# Swapping side chains on a minibinder for an archaeal OB domain

The target is an OB domain-containing protein from Archaea, and the sequence used may be just one domain of it.

Target sequence: MINEYNLPYKDKYIKDLKKEDVKVAISGIIIHKEEDKLVIDDGSGNILVTLSANVGVNSFVKLYGNLLPYEEKFEIHGHFVKNLDNVDKQLYKKAMDVIINSV

The binding site spans strands, neighbouring loops and a helical stretch. A 79-residue minibinder covers it with its first two helices and the loop between them.

Starting binder: SEEKEEELKEIFVFAIKNLDSLKEFKEELKKSDLSEEIAKEILESFKKELEEMLIKFLKLLSPKYKPEAIEEIEKAVKN

The two are predicted to dock like this:
Amino acid sequence: MINEYNLPYKDKYIKDLKKEDVKVAISGIIIHKEEDKLVIDDGSGNILVTLSANVGVNSFVKLYGNLLPYEEKFEIHGHFVKNLDNVDKQLYKKAMDVIINSV
Amino acid sequence: SEEKEEELKEIFVFAIKNLDSLKEFKEELKKSDLSEEIAKEILESFKKELEEMLIKFLKLLSPKYKPEAIEEIEKAVKN
């Protein structure tokens, strides 16, 4: 069995982010984009990400980064974004739900 | 349930397809401007996610095949 405490990045829903979380992976849709900012919506919430990336609005992505406090919420300092547009979104969300909720 | 079992089959097929793309993900990370340490951490996270997905699916569908099939999955993820 994989021990999730040893994972470098932890898969999370935005609604379940906690200040103890340091490195996180978020899967969702880009709903807004500026020069060095993205907003990602994973169906449970949305979050601001600082990252310059060649991805477009409405793209399905997996975002890896550091969780940072931002006022009463969180933001993410992004490290890497992988485009998942060639992936079945419904099936990916089901698979992620198995990973997150079965731990 | 039969519906839940069908979903797990689809997830298993999806996970196997992503195992085939692991080499491509490694190359994508190497081309990025990330430090070698961060790129390695992202890759390891992806590998563990894929392994966990495959093992959990296998355990839910066929508990009696657990030891042998799990070993094969673990070897495949580590290359």
């Amino acid at each position: 069995m994989i021990n999730e405490y040893n994972l470098p990045y932890k898969d999370k829903y935005i609604k379940d982010l906690k200040k103890e979380d340091v490195k996180v992976a978020i899967s969702g849709i880009i709903i807004h984009k500026e020069e060095d900012k993205l907003v990602i919506d994973d169906g449970s919430g949305n979050i601001l990400v600082t990252l310059s990336a060649n991805v477009g609005v409405n793209s399905f992505v997996k975002l890896y980064g550091n969780l940072l406090p931002y006022e009463e919420k969180f933001e993410i300092h992004g490290h890497f974004v992988k485009n998942l547009d060639n992936v079945d979104k419904q099936l990916y969300k089901k698979a992620m739900d198995v990973i997150i909720n079965s731990v | 349930s039969e519906e839940k079992e069908e979903e797990l089959k689809e997830i298993f097929v999806f996970a196997i397809k992503n195992l085939d793309s692991l080499k491509e993900f490694k190359e994508e990370l190497k081309k990025s401007d990330l430090s070698e340490e961060i790129a390695k951490e992202i890759l390891e996270s992806f590998k563990k996610e894929l392994e966990e997905m495959l093992i959990k699916f296998l355990k839910l569908l066929s508990p009696k095949y657990k030891p042998e099939a799990i070993e094969e999955i673990e070897k495949a993820v580590k290359n």

The target's strands present Tyr64 and Phe80 among the charged Lys23, Lys62 and Lys82. Its helical stretch offers Lys94 and a largely nonpolar surface that includes Leu91, Tyr92, Ala95, Val98 and Ile99.

All structures and binding effects described here come from computation, not measurement. Each candidate is made from, and compared with, the best design so far, called the reference.

## F25L, F46L, E49D and K59S

In silico, this candidate's affinity is on par with the starting design, which remains the reference. Binder Leu25 still meets target Phe80 and Lys82. Binder Asp49 keeps the salt bridge to target Lys62, stays near the like-charged Asp11 and adds contact with Ile99. Little is at stake elsewhere: binder Phe46 only grazes target Tyr64 before the swap, and position 59 has no lasting contact.

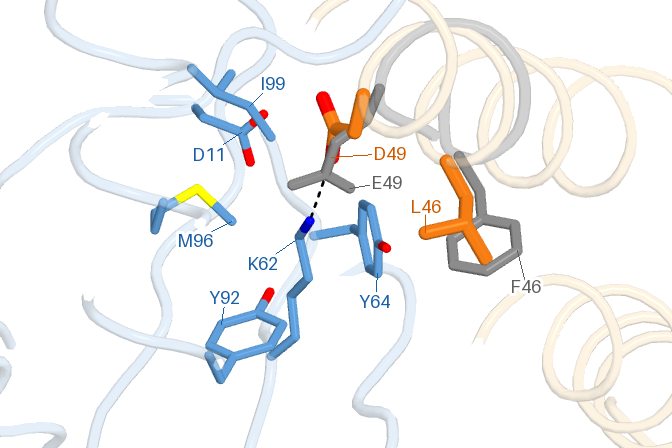
E49D and F46L near target Asp11, Lys62, Tyr64 and Ile99, with old side chains gray, new ones orange and target residues blue. Throughout, dashed lines are the polar contacts of just the one model drawn; the text counts only contacts that most of the models share.

## L34V

L34V is predicted to render the binder more potent at binding the target. In the binder's loop, leucine touches target His79 and Phe80, whereas valine touches only Phe80. The compact side chain may suit the loop better, though the contacts do not explain the gain. L34V is carried forward.

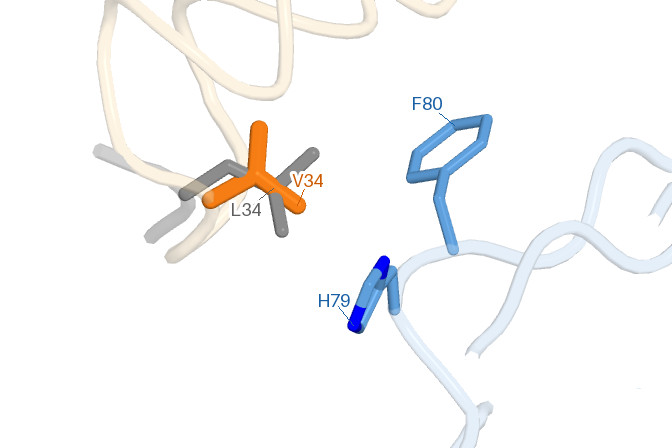
L34V beside target His79 and Phe80.

## F25V

F25V appears detrimental to predicted binding. In the reference, Phe25 on the binder's first helix lies against target Tyr64, Phe80 and Lys82. Valine reaches only Lys82, and binder Val34 also loses target Phe80. A new salt bridge from binder Glu24 to target Lys82 does not make up the difference. Since leucine is tolerated here alongside other swaps, reach probably matters more than aromaticity. Phe25 stays.

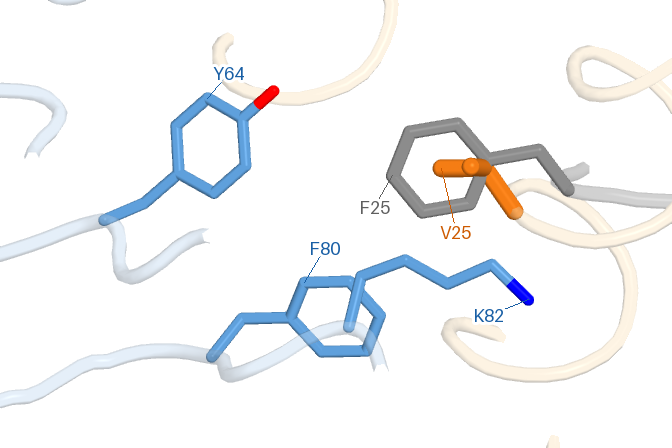
F25V with target Tyr64, Phe80 and Lys82.

## E7K and L29M

The computed affinity of this candidate declines relative to the reference. Glu7, on the binder's first helix, rests against target Lys94 and forms a salt bridge with it. Lysine loses both interactions and merely brushes target Leu91. Binder Met29 keeps leucine's contact with target Phe80, making the charge reversal the likelier cause. Neither swap is kept.

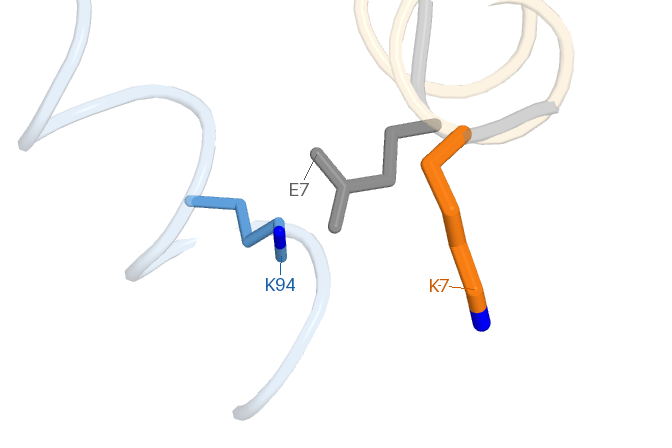
E7K beside target Lys94.

## F14M and F25E

Together, F14M and F25E are predicted to make the binder far less potent. In the reference, binder Phe14 covers target Val87, Leu91 and Tyr92, while binder Phe25 sits against the aromatic residues of the strands. The candidate cannot be placed reliably on the target, so its contacts are unknown. Removing both rings and putting a charge into a nonpolar patch is plausibly costly, but the effects cannot be separated. The reference stands.

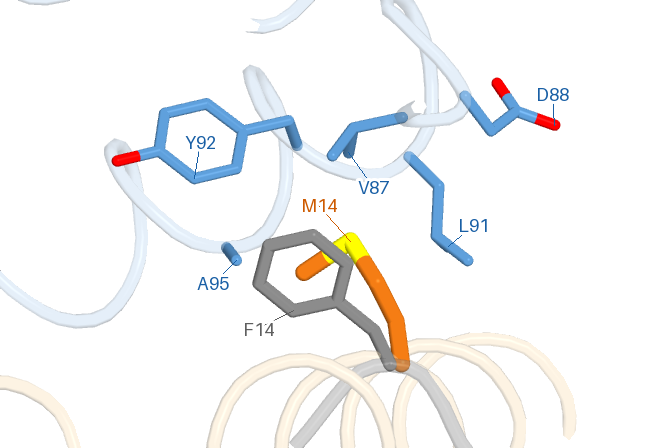
F14M among target Val87, Leu91, Tyr92 and Ala95.

## E7I

In the model, E7I appears detrimental to binding. Isoleucine still leans on target Lys94 but cannot pair with its charge. Read alongside E7K, this single swap suggests that the salt bridge itself is valuable and that nonpolar contact cannot replace it. The binder keeps Glu7.

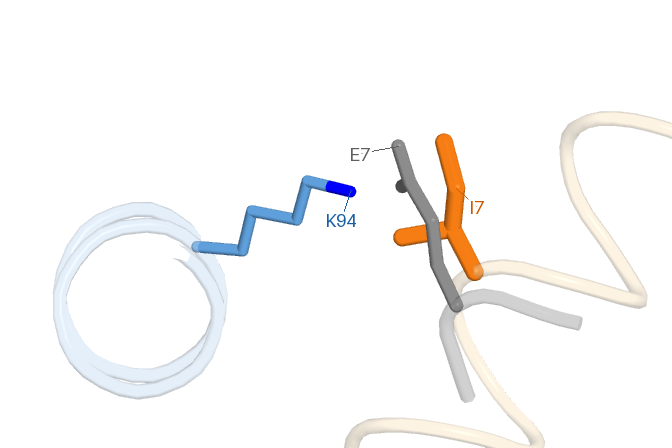
E7I beside target Lys94.

## N18E and L29M

In silico, this candidate's affinity improves over the reference. On the binder's first helix, Asn18 has no stable partner, whereas Glu18 forms a salt bridge with target Lys82. Binder Met29 again lies on target Phe80.

Other contacts shift: binder Glu49 gains a hydrogen bond to target Tyr92, while binder Glu28 loses its bridge to target Lys82 and binder Val34 leaves target Phe80. The new bridge is thus partly an exchange, and neither swap can take sole credit. Both are carried forward.

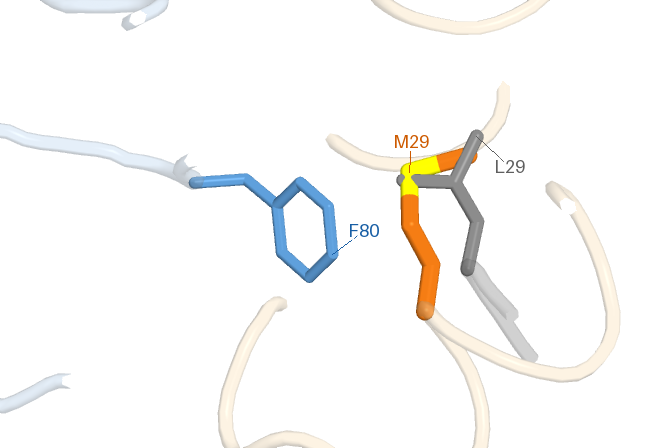
L29M beside target Phe80.

## I11M, M29F, V34Y and I42F

These swaps are predicted to render the binder much less potent. In the reference, binder Ile11 contacts target Leu91 and Ala95, binder Met29 meets target Phe80, binder Val34 grazes target His79, and binder Ile42 touches target Tyr9 and Tyr64. No dependable bound arrangement emerges for the candidate. Three new rings may overcrowd the strand-facing surface, although no individual swap can be blamed. All are dropped.

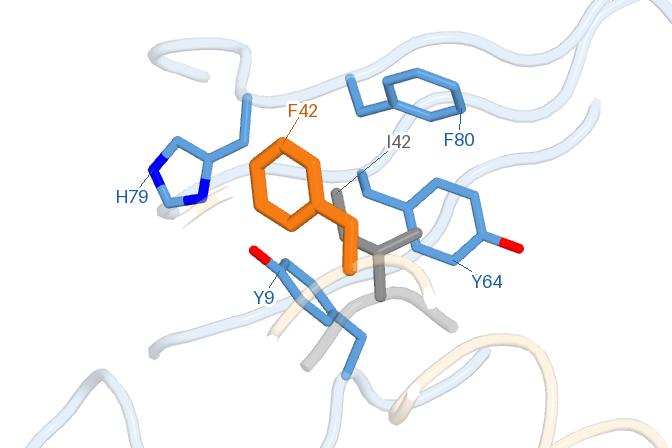
I42F among target Tyr9, Tyr64, His79 and Phe80.

## S32Q, F46H and F57M

This combination appears beneficial to modelled binding. Binder Gln32 keeps serine's contact with target Phe80, and its longer side chain makes a hydrogen bond to the backbone of target Val81. On the binder's second helix, position 46 gives up target Lys62 and Lys82, and position 57 keeps target Val98 but loses Ala95.

The bridge to target Lys82 passes from binder Glu18 back to Glu28, and binder Phe25 and Val34 regain target Tyr64 and Phe80, respectively. The backbone hydrogen bond is an appealing explanation, but it is not tested alone. All three swaps enter the reference.

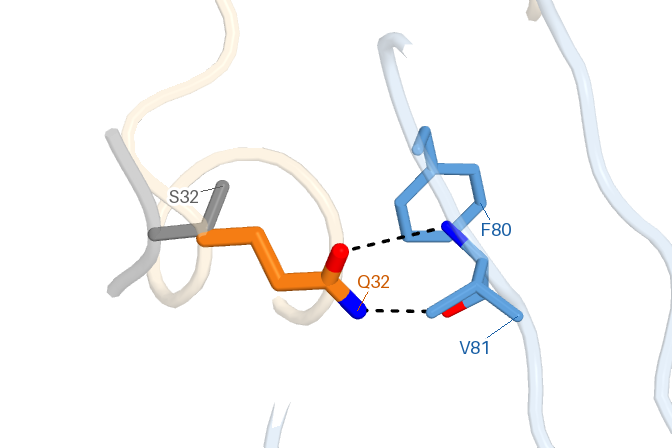
S32Q with target Phe80 and Val81.

## K9F, Q32S and M57F

Computed affinity for this candidate falls far below the reference. Binder Ser32 loses the hydrogen bond to target Val81. Binder Val34 and Ile42 also come away from target Phe80, and binder Glu52 from target Ile99. Binder position 9 stays off the interface and position 57 still touches target Val98. This points toward Gln32 as important, without isolating it. The reference is unchanged.

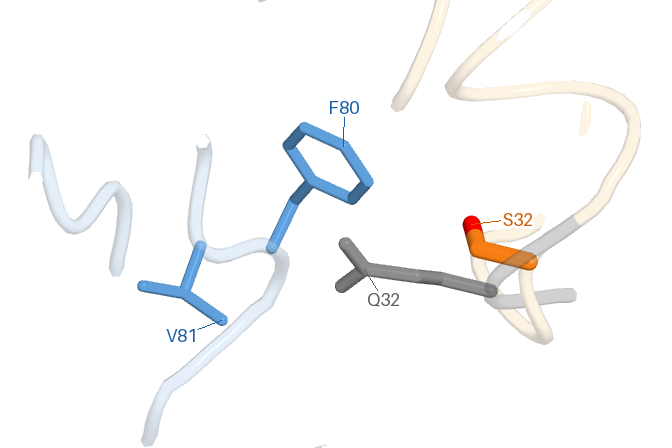
Q32S with target Phe80 and Val81.

## I11A, E18D, K48R and M57Y

These swaps are expected to leave the binder far less potent. Binder Ile11 packs against target Leu91 and Ala95, whereas alanine hardly reaches Ala95. Binder Tyr57 loses methionine's contact with target Val98. Binder position 18 loses a faint touch on target Lys82, and position 48 moves from target Leu7 to Pro8. Thinner nonpolar packing on the target's helical stretch is a plausible cause. None is retained.

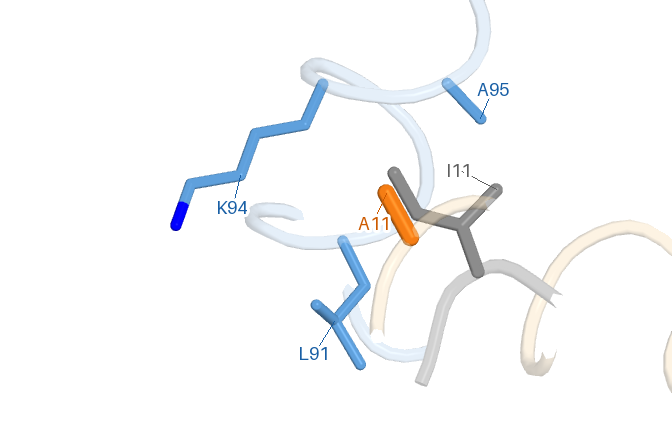
I11A near target Leu91, Lys94 and Ala95.

## E41D

E41D appears inconsequential for predicted binding. The shorter acid, on the binder's second helix, loses target Pro8 but keeps the Tyr9 contact and the salt bridge to Lys23. Length seems to matter little while that pairing survives. The reference keeps Glu41.

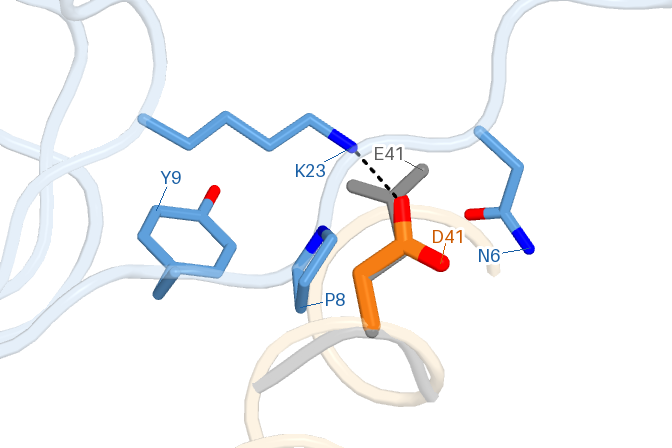
E41D near target Pro8, Tyr9 and Lys23.

## F14L, D20N, K48E and E51K

In silico, this candidate gains affinity over the reference. Binder Leu14 contacts target Leu91 and Tyr92, where phenylalanine contacts Val87 and Tyr92, so a ring is not required here. Binder position 48 touches target Leu7 with either charge, and binder positions 20 and 51 make no lasting contact. Leucine may fit the helical surface better, though the other swaps could contribute indirectly. All four are carried forward.

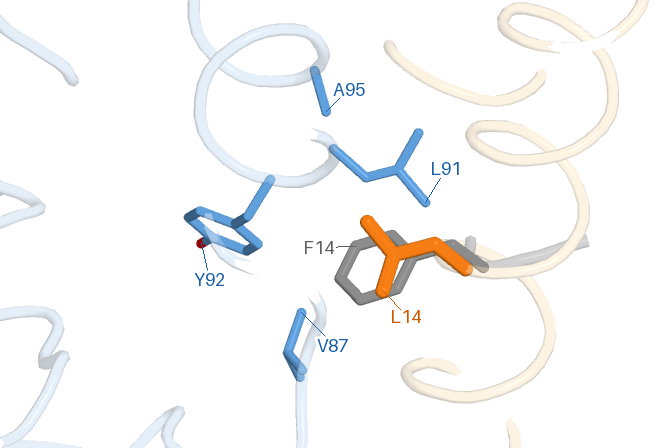
F14L among target Val87, Leu91, Tyr92 and Ala95.

## E28D and V77L

This pair is predicted to render the binder neither more nor less potent. Binder Asp28 keeps the contact with target Phe80 and the salt bridge to Lys82, losing only the packing against that lysine. Position 77, on the binder's third helix, does not engage the target with either side chain. The reference stands.

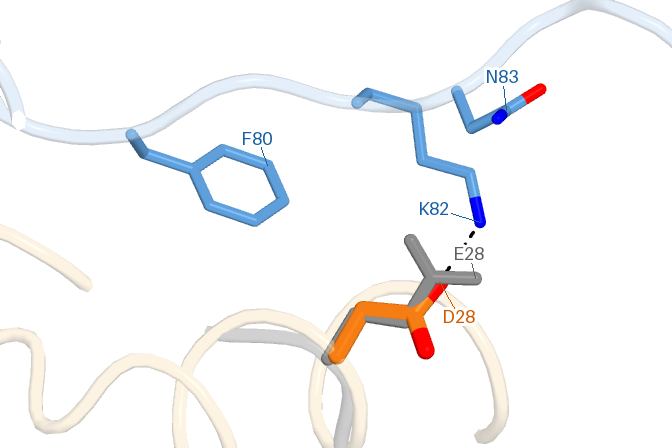
E28D near target Phe80, Lys82 and Asn83.

## E28D, A39G and L60K

These swaps appear inconsequential for computed binding. Binder Asp28 again pairs with target Lys82, while positions 39 and 60 on the binder's second helix have no persistent target contact before or after. The swaps are not adopted.

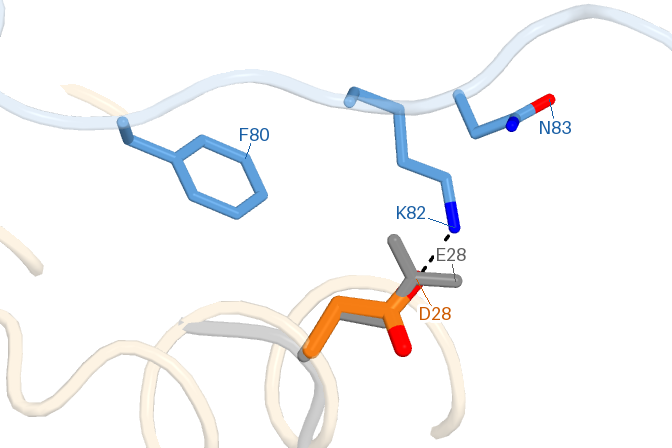
E28D with target Phe80, Lys82 and Asn83.

## K9I and E28D

The modelled affinity of this candidate is level with the reference, which is retained. Binder position 9 remains off the interface, and binder Asp28 still meets target Phe80 and Lys82. Similar results with different accompanying swaps suggest that either acid serves at position 28.

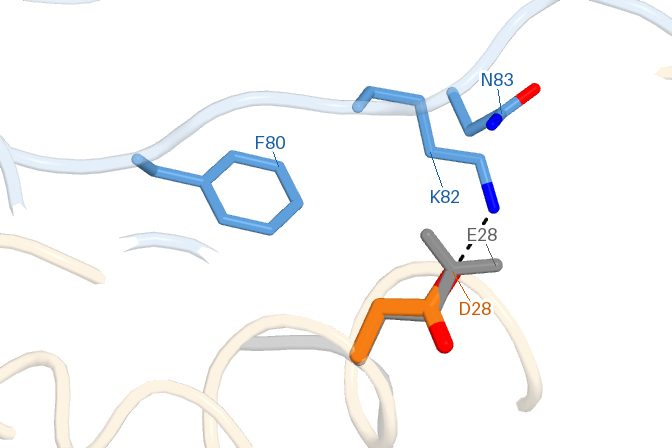
E28D beside target Phe80, Lys82 and Asn83.

## The final design

The best design overall carries F14L, N18E, D20N, L29M, S32Q, L34V, F46H, K48E, E51K and F57M. It is predicted to bind far better than the starting design, and its interface is modelled with confidence.

Final binder: SEEKEEELKEIFVLAIKELNSLKEFKEEMKKQDVSEEIAKEILESHKEELKEMLIKMLKLLSPKYKPEAIEEIEKAVKN

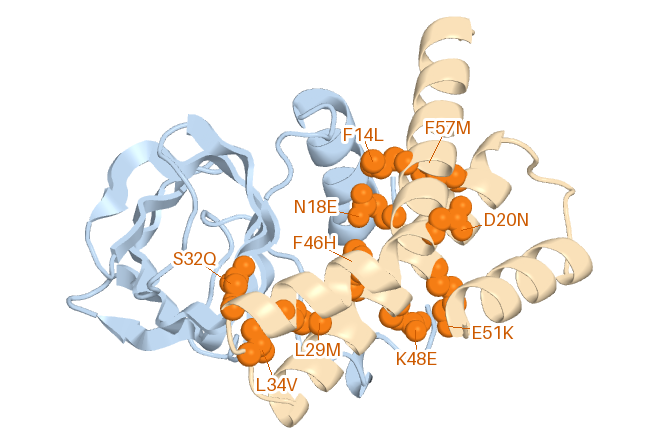
The whole final complex, with the target pale blue, the binder pale orange and side chains that differ from the start as orange spheres.

## What this target wants from a binder

On the strands, the predictions favor surrounding target Phe80 with nonpolar side chains: binder Phe25, Met29, a compact Val34 and Ile42. They also favor designs with binder Gln32, which reaches the backbone of target Val81. Against the target's helical stretch, they favor medium-sized nonpolar residues, namely binder Ile11, Leu14 and Met57, alongside Met53, which is never varied.

Around this core, acids at binder positions 7, 28, 41 and 49 pair with target Lys94, Lys82, Lys23 and Lys62, respectively, and aspartate seems acceptable at the last three. The predictions argue against removing the acid at binder position 7 or shrinking position 25 to valine. Less certainly, because these swaps come in groups, they also disfavor a charge at 25, alanine at 11, a return to serine at 32, and several added rings around target Phe80.